The target is the archaeal small ribosomal subunit protein eS17: MGTVRERAIKRVAYKLVKQYPDLWTEDFEHNKMILSQIAEIKSKVYRNRIAGYITRLKVRERQGTLV

The starting binder is a nanobody: QVQLVESGGGLVQAGDSLRLSCAASGRTSGILNLGWFRQALGKEREFVAVIDLVKQSTYYTDSVKGRFTISRDNAKNTVYLQMNSLKPEDTAVYYCARSLKLIKSLRGLDSDMDYWGQGTQVTVSS

The predicted pose of the binder on its target:
């Protein structure tokens, strides 16, 4: 679903991965913890969605490397 | 698998400068801090300098403040330690290290490091 909020979540996640290339992993709980250290996101739902997308980007990065 | 290799050590005279390099190989993710430690003969390993990648800040042990500078290549695979105004007391094997953990305290920071280099000798004669 390509809502305005979903597009914003993806944009924020992509920006954070580029801005902090070393910090993120394929572990959602790790990425959630890191996100809470570097960004103030008041909505838990929104934060969790951003962390979830960051995690998927890192998994895709590994899979793309292995292909 | 991360391998860290230090270089740039040697024998110098008091007052001289040296620049240590730490090259990393292999792919890593989740690196939260990068640091330098040293161990003098017969002494315990001690913290020298660290970059906290989460807070984007640097910390130094008191005895090197103002003389040593830790820095990082934009490529992020190489960390440097610029050592100015060297003293005989700086004589030690210098190790680079990286951690997957948040910095909780500078005391005991070495126990939080996940990857270590083999070390490079720095000897400062008077």
């Amino acid at each position: 679903m390509g809502t305005v909020r979903e597009r914003a979540i993806k944009r924020v996640a992509y920006k954070l991965v580029k801005q902090y290339p070393d910090l993120w992993t394929e572990d959602f709980e790790h990425n959630k913890m890191i996100l809470s250290q570097i960004a103030e996101i008041k909505s838990k739902v929104y934060r969790n969605r951003i962390a979830g997308y960051i995690t998927r980007l890192k998994v895709r990065e590994r899979q793309g490397t292995l292909v | 698998q991360v391998q860290l290799v230090e270089s740039g050590g040697g024998l110098v005279q008091a007052g001289d400068s040296l620049r240590l390099s730490c090259a990393a190989s292999g792919r890593t993710s989740g690196i939260l801090n990068l640091g330098w430690f040293r161990q003098a003969l017969g002494k315990e390993r001690e913290f020298v300098a660290v970059i906290d990648l989460v807070k984007q800040s640097t910390y130094y042990t008191d005895s090197v403040k103002g003389r040593f500078t830790i820095s990082r290549d934009n490529a992020k695979n190489t960390v440097y330690l610029q050592m100015n105004s060297l003293k005989p007391e700086d004589t030690a094997v210098y190790y680079c290290a990286r951690s997957l953990k948040l910095i909780k305290s500078l005391r005991g920071l070495d126990s939080d490091m996940d990857y270590w280099g083999q070390g490079t000798q720095v000897t400062v004669s008077s």

The site centres on a target loop running from Tyr20 to Thr25, with acidic Asp22 next to hydrophobic Leu23, and on a neighbouring helix carrying Met33, Ile34 and Gln37. Numbering is sequential along each chain, with no antibody scheme. All structures and outcomes here are computer predictions of binding, and none has been measured.

## Position 56

What does leucine do in place of the binder's Gln56, a CDR2 residue resting against target Tyr20? The modelled interface deteriorates. No reliable binding pose emerges, so contacts cannot explain why the more hydrophobic side chain does worse.

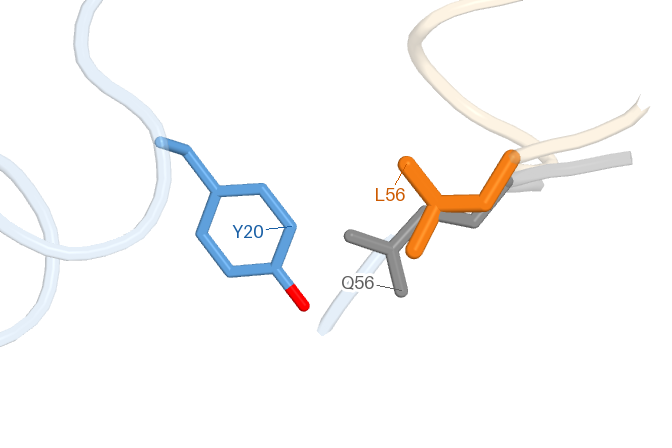
Leucine in place of Gln56 near target Tyr20, with the old side chain gray, the new one orange and target residues blue. Dashes in these pictures mark polar contacts in a single prediction; some don't hold up in repeat predictions, and the text doesn't count them.

## Positions 30 and 31

In CDR1, Gly30 forms backbone hydrogen bonds with target Asp22 and Trp24, and Ile31 with Asp22. What happens with phenylalanine in place of Gly30 and leucine in place of Ile31? The predicted interface worsens, and the pose becomes uncertain. A bulky ring might obstruct the backbone pairing, though either mutation could be responsible.

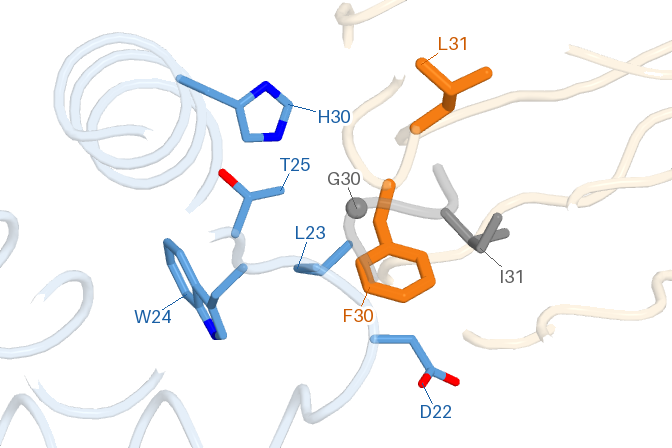
Phenylalanine and leucine in place of Gly30 and Ile31, near target Asp22 and Trp24.

## Position 54

CDR2's Val54 sits against target Leu23, so how does isoleucine fare in its place? This candidate's modelled interface deteriorates. There is no dependable pose to inspect, but the extra carbon may be hard to accommodate.

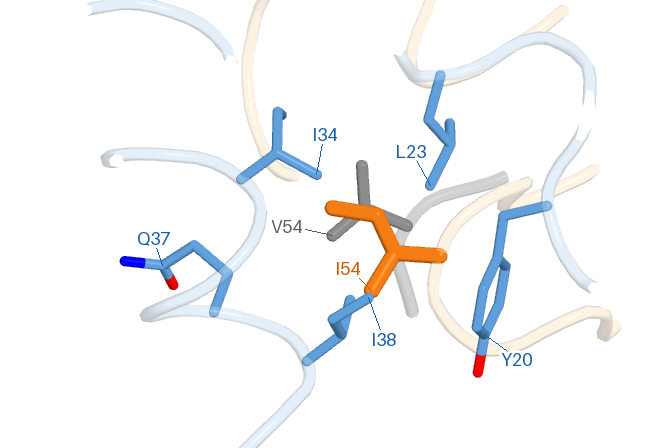
Isoleucine in place of Val54, near target Leu23, Ile34 and Ile38.

## A charge at 102

What about aspartate in place of Leu102, which leans on target Met33 from CDR3? The modelled interface holds about level, and the mutation is not kept. Aspartate only grazes target Gln37, suggesting that leucine's hydrophobic contact is dispensable here.

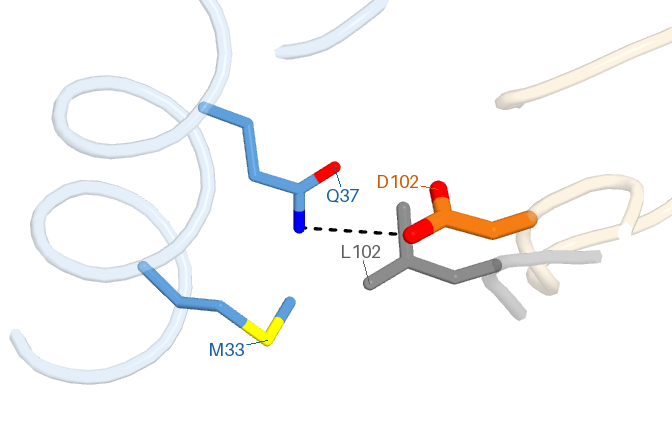
Aspartate in place of Leu102, near target Met33 and Gln37.

## An isomer at 102

And isoleucine in place of that same Leu102, against target Met33? Here the modelled interface deteriorates, leaving no trustworthy pose. Since aspartate is tolerated, the likelier problem is shape: isoleucine branches right beside the backbone, unlike the other two.

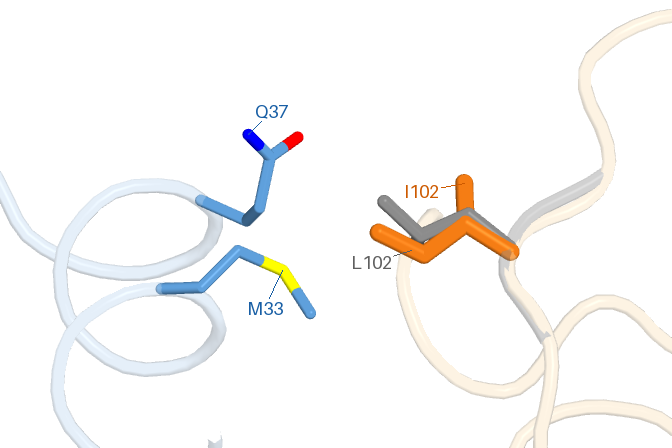
Isoleucine in place of Leu102, laid onto the earlier pose near target Met33 and Gln37.

## Position 30

What does leucine alone do in place of Gly30, whose backbone pairs with target Asp22 and Trp24? It makes the modelled interface worse and the binder's placement unclear. Both candidates with a large residue here lose ground, so close approach may depend on glycine's small size or flexibility.

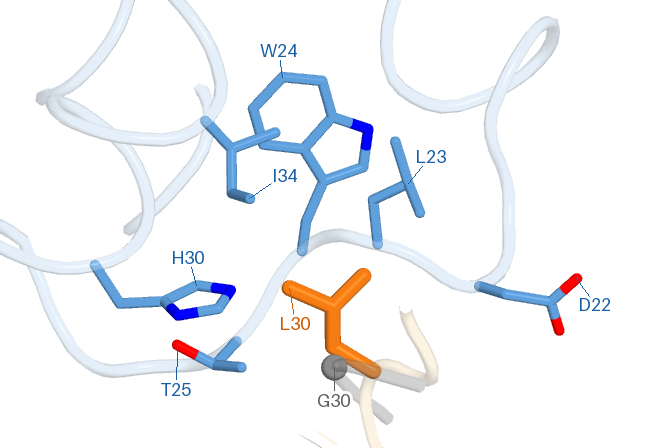
Leucine in place of Gly30, laid onto the earlier pose near target Asp22, Trp24 and His30.

## Position 107

CDR3's Arg107 has no lasting contact with the target. What follows from aspartate in its place? The modelled interface improves, and this candidate replaces the starting nanobody as the best design so far. Asp107 makes no lasting contact either, so any explanation, such as altered overall charge or loop shape, is a guess.

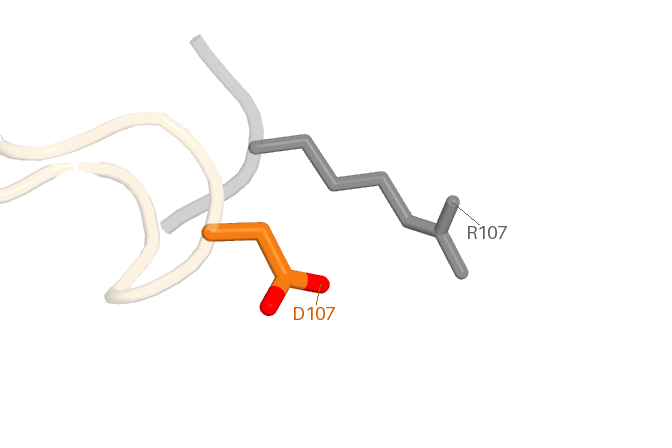
Aspartate in place of Arg107, with no target residue close enough to draw.

## Position 27

With Asp107 carried forward, how does glutamine fare in place of Arg27, a CDR1 residue brushing target Thr25? The modelled interface deteriorates, so arginine stays. Gln27 has no steady partner, while the binder's Val54 gains contact with target Gln37. These shifts do not clearly explain the decline.

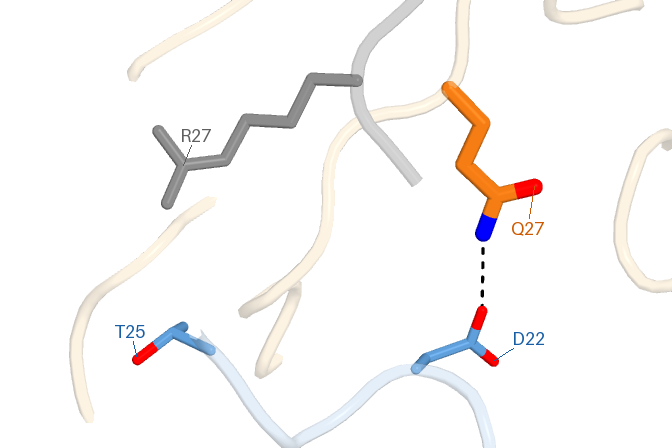
Glutamine in place of Arg27, near target Asp22 and Thr25.

## Positions 31 and 56

The binder's Ile31 pairs its backbone with target Asp22, and its Gln56 lies against target Tyr20. What comes of tyrosine in place of Ile31 and serine in place of Gln56? The modelled interface deteriorates sharply. No convincing pose remains, and the two mutations' effects cannot be separated.

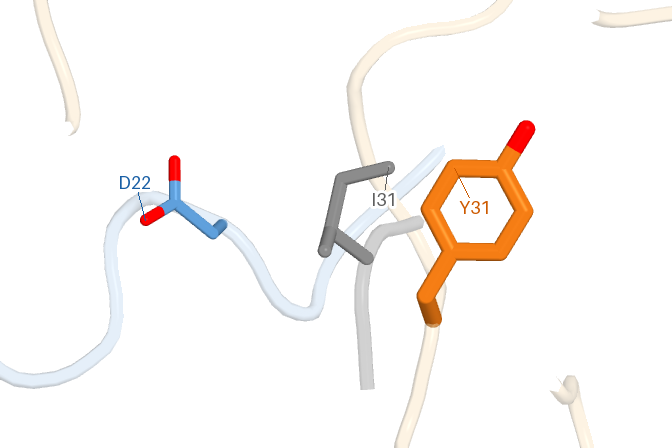
Tyrosine in place of Ile31, near target Asp22.

## Positions 29 and 53

CDR1's Ser29 skims target Asp22, Trp24, Thr25 and Lys58, while CDR2's Leu53 presses on Asp22. What about lysine in place of Ser29 and phenylalanine in place of Leu53? The result is a far poorer modelled interface, with no settled pose. The new lysine may repel target Lys58, or the ring may crowd the target loop.

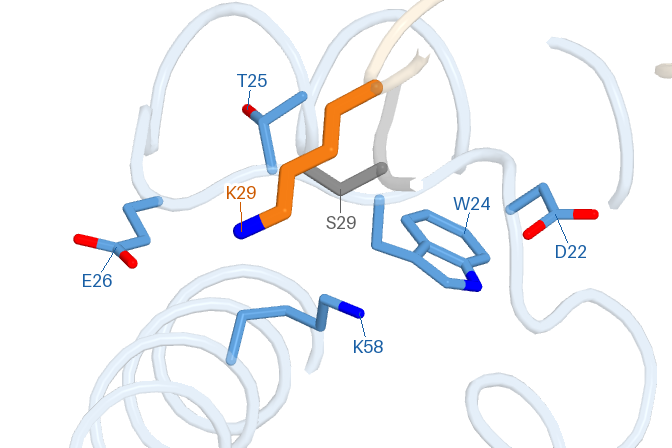
Lysine in place of Ser29, near target Asp22, Trp24 and Lys58.

## Positions 29 and 31

What happens with glutamate in place of that lightly engaged Ser29, plus tyrosine in place of Ile31, the backbone partner of target Asp22? The modelled interface improves, and both mutations join the best design so far.

Glu29 forms a salt bridge with target Lys58, despite the like charge of target Glu61 nearby. Tyr31 loses the backbone bond and only brushes target Asp22 and Leu23. Elsewhere in the binder, the backbones of Gly30 and Leu100 gain hydrogen bonds to target His30 and Gln37 respectively, Val54 meets target Ile38, and Gln56 leaves target Tyr20. The charge pairing is a plausible contributor, but neither mutation can take sole credit.

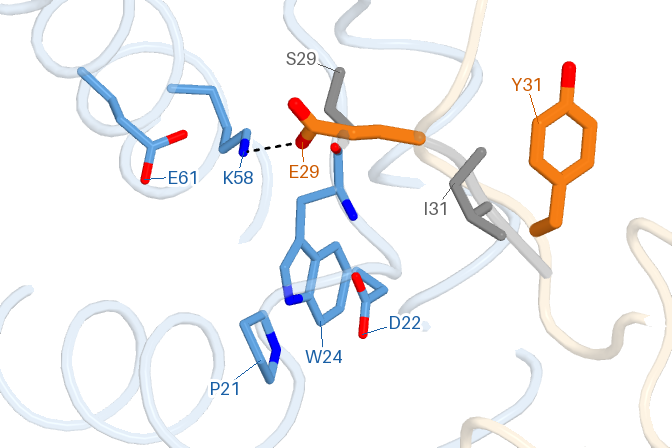
Glutamate and tyrosine in place of Ser29 and Ile31, near target Asp22, Lys58 and Glu61.

## Position 27 again

The binder's Arg27 now lightly touches target Thr25 and His30. How does glutamine do in its place? This time the modelled interface improves, and Gln27 is kept. It merely grazes target Thr25, so contacts explain little. The same mutation hurt earlier, which suggests that its effect depends on the rest of CDR1.

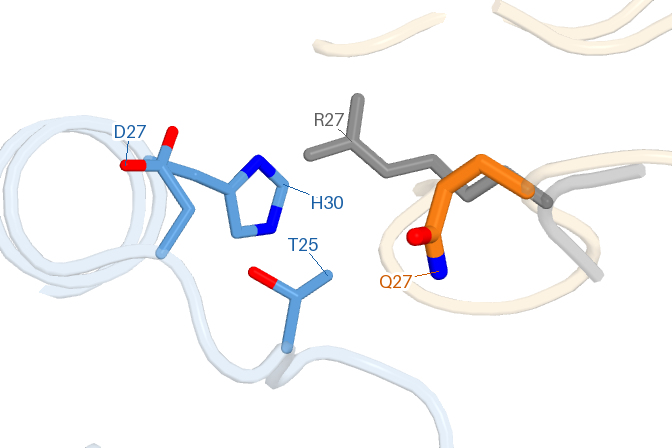
Glutamine in place of Arg27, near target Thr25, Asp27 and His30.

## Serine at 56

What does serine alone do in place of Gln56, which now just reaches target Gln19? The modelled interface is essentially unchanged, and glutamine stays. Ser56 has no stable partner, and framework Lys76 stops nestling against target Asp22. Position 56 seems peripheral in this design.

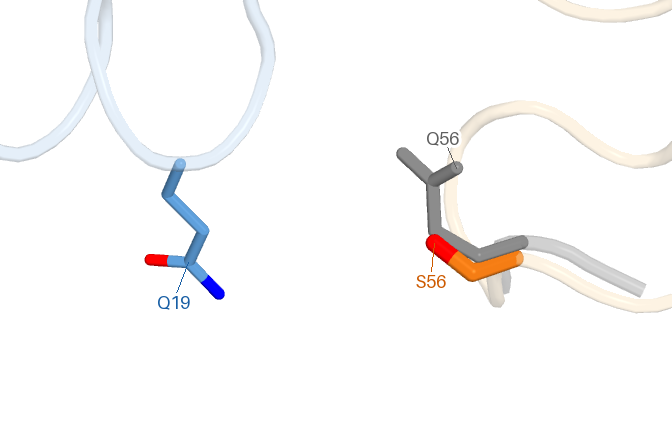
Serine in place of Gln56, near target Gln19.

## Positions 32 and 100

CDR1's Leu32 fits against target Leu23 and Ile34. CDR3's Leu100 rests on target Met33 and hydrogen-bonds through its backbone to target Gln37. What about tryptophan in place of Leu32 and threonine in place of Leu100? A large deterioration of the modelled interface follows, with no credible pose. Tryptophan may be too big for the hydrophobic patch, or threonine too small and polar to cover it.

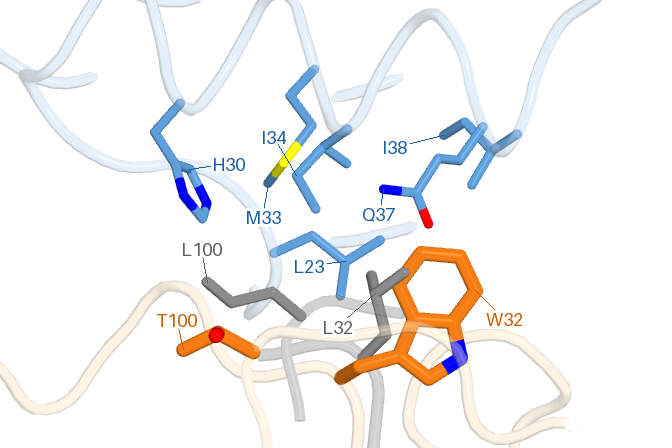
Tryptophan and threonine in place of Leu32 and Leu100, near target Leu23, Met33, Ile34 and Gln37.

## Position 53

How does isoleucine fare in place of Leu53, now in faint contact with target Tyr20, Asp22 and Leu23? The modelled interface deteriorates markedly. Ile53 settles against target Leu23 and Val54 against target Tyr20, but the binder's Lys76 loses its packing and salt bridge with target Asp22, and its Glu29 comes close to that same acid. The new hydrophobic contacts seem to come at the price of poorer charge pairing.

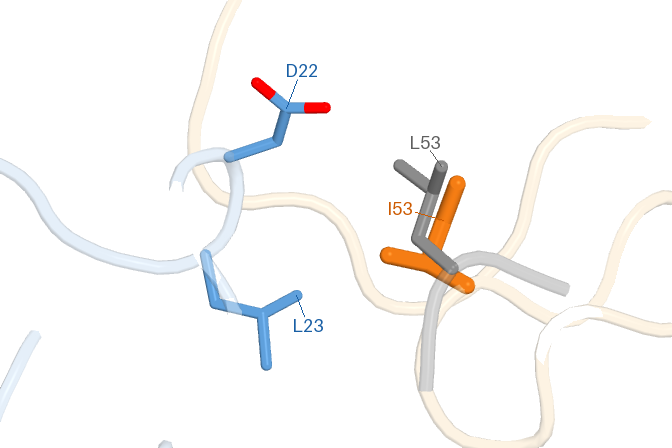
Isoleucine in place of Leu53, near target Asp22 and Leu23.

## Position 31

What does valine do in place of Tyr31, which only skims target Asp22 and Leu23? The modelled interface becomes much worse, and no pose can be trusted. Such light contacts hardly explain the loss, though tyrosine may help shape this version of CDR1.

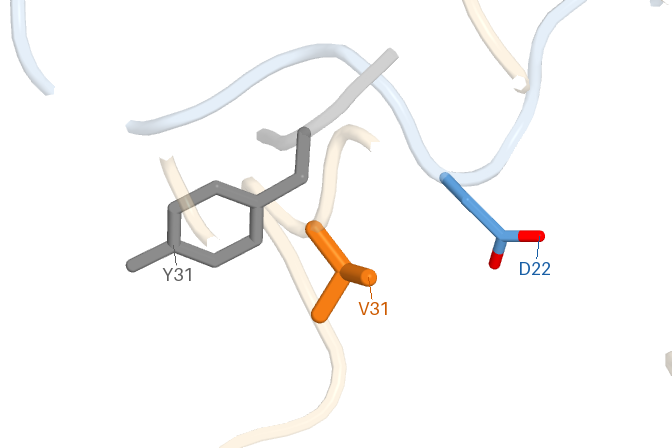
Valine in place of Tyr31, near target Asp22.

## What the predictions favor

The best design overall carries Gln27, Glu29, Tyr31 and Asp107. Its modelled interface, predicted with moderate confidence, is far better than the starting one.

Its sequence is: QVQLVESGGGLVQAGDSLRLSCAASGQTEGYLNLGWFRQALGKEREFVAVIDLVKQSTYYTDSVKGRFTISRDNAKNTVYLQMNSLKPEDTAVYYCARSLKLIKSLDGLDSDMDYWGQGTQVTVSS

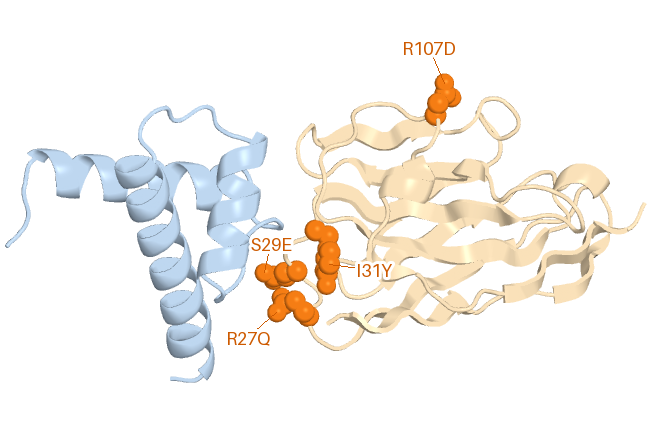
The final complex, with the target pale blue, the binder pale orange and the mutated side chains as orange spheres.

The predictions favor a binder that matches the target's charges locally: framework Arg72 and Lys76 beside target Asp22, and acidic Glu29 beside target Lys58, a gain seen together with Tyr31. They also favor glycine at binder position 30, where the backbone bonds to target Asp22 and His30.

Medium-sized aliphatic side chains cover the hydrophobic surface, with Leu32 on target Leu23 and Ile34, Val54 on target Ile38, and Leu100 on target Met33. The backbones of Leu100 and Leu102 hold target Gln37.

The predictions disfavor bulk at binder position 30 and isoleucine at 53, 54 or 102, however conservative those swaps look. Lysine at 29, tryptophan at 32, phenylalanine at 53 and threonine at 100 are suspect, though tested only in pairs. Gln27, Tyr31 and Asp107 are favored in this setting despite little or no target contact, so a lightly engaged residue is not necessarily free to change.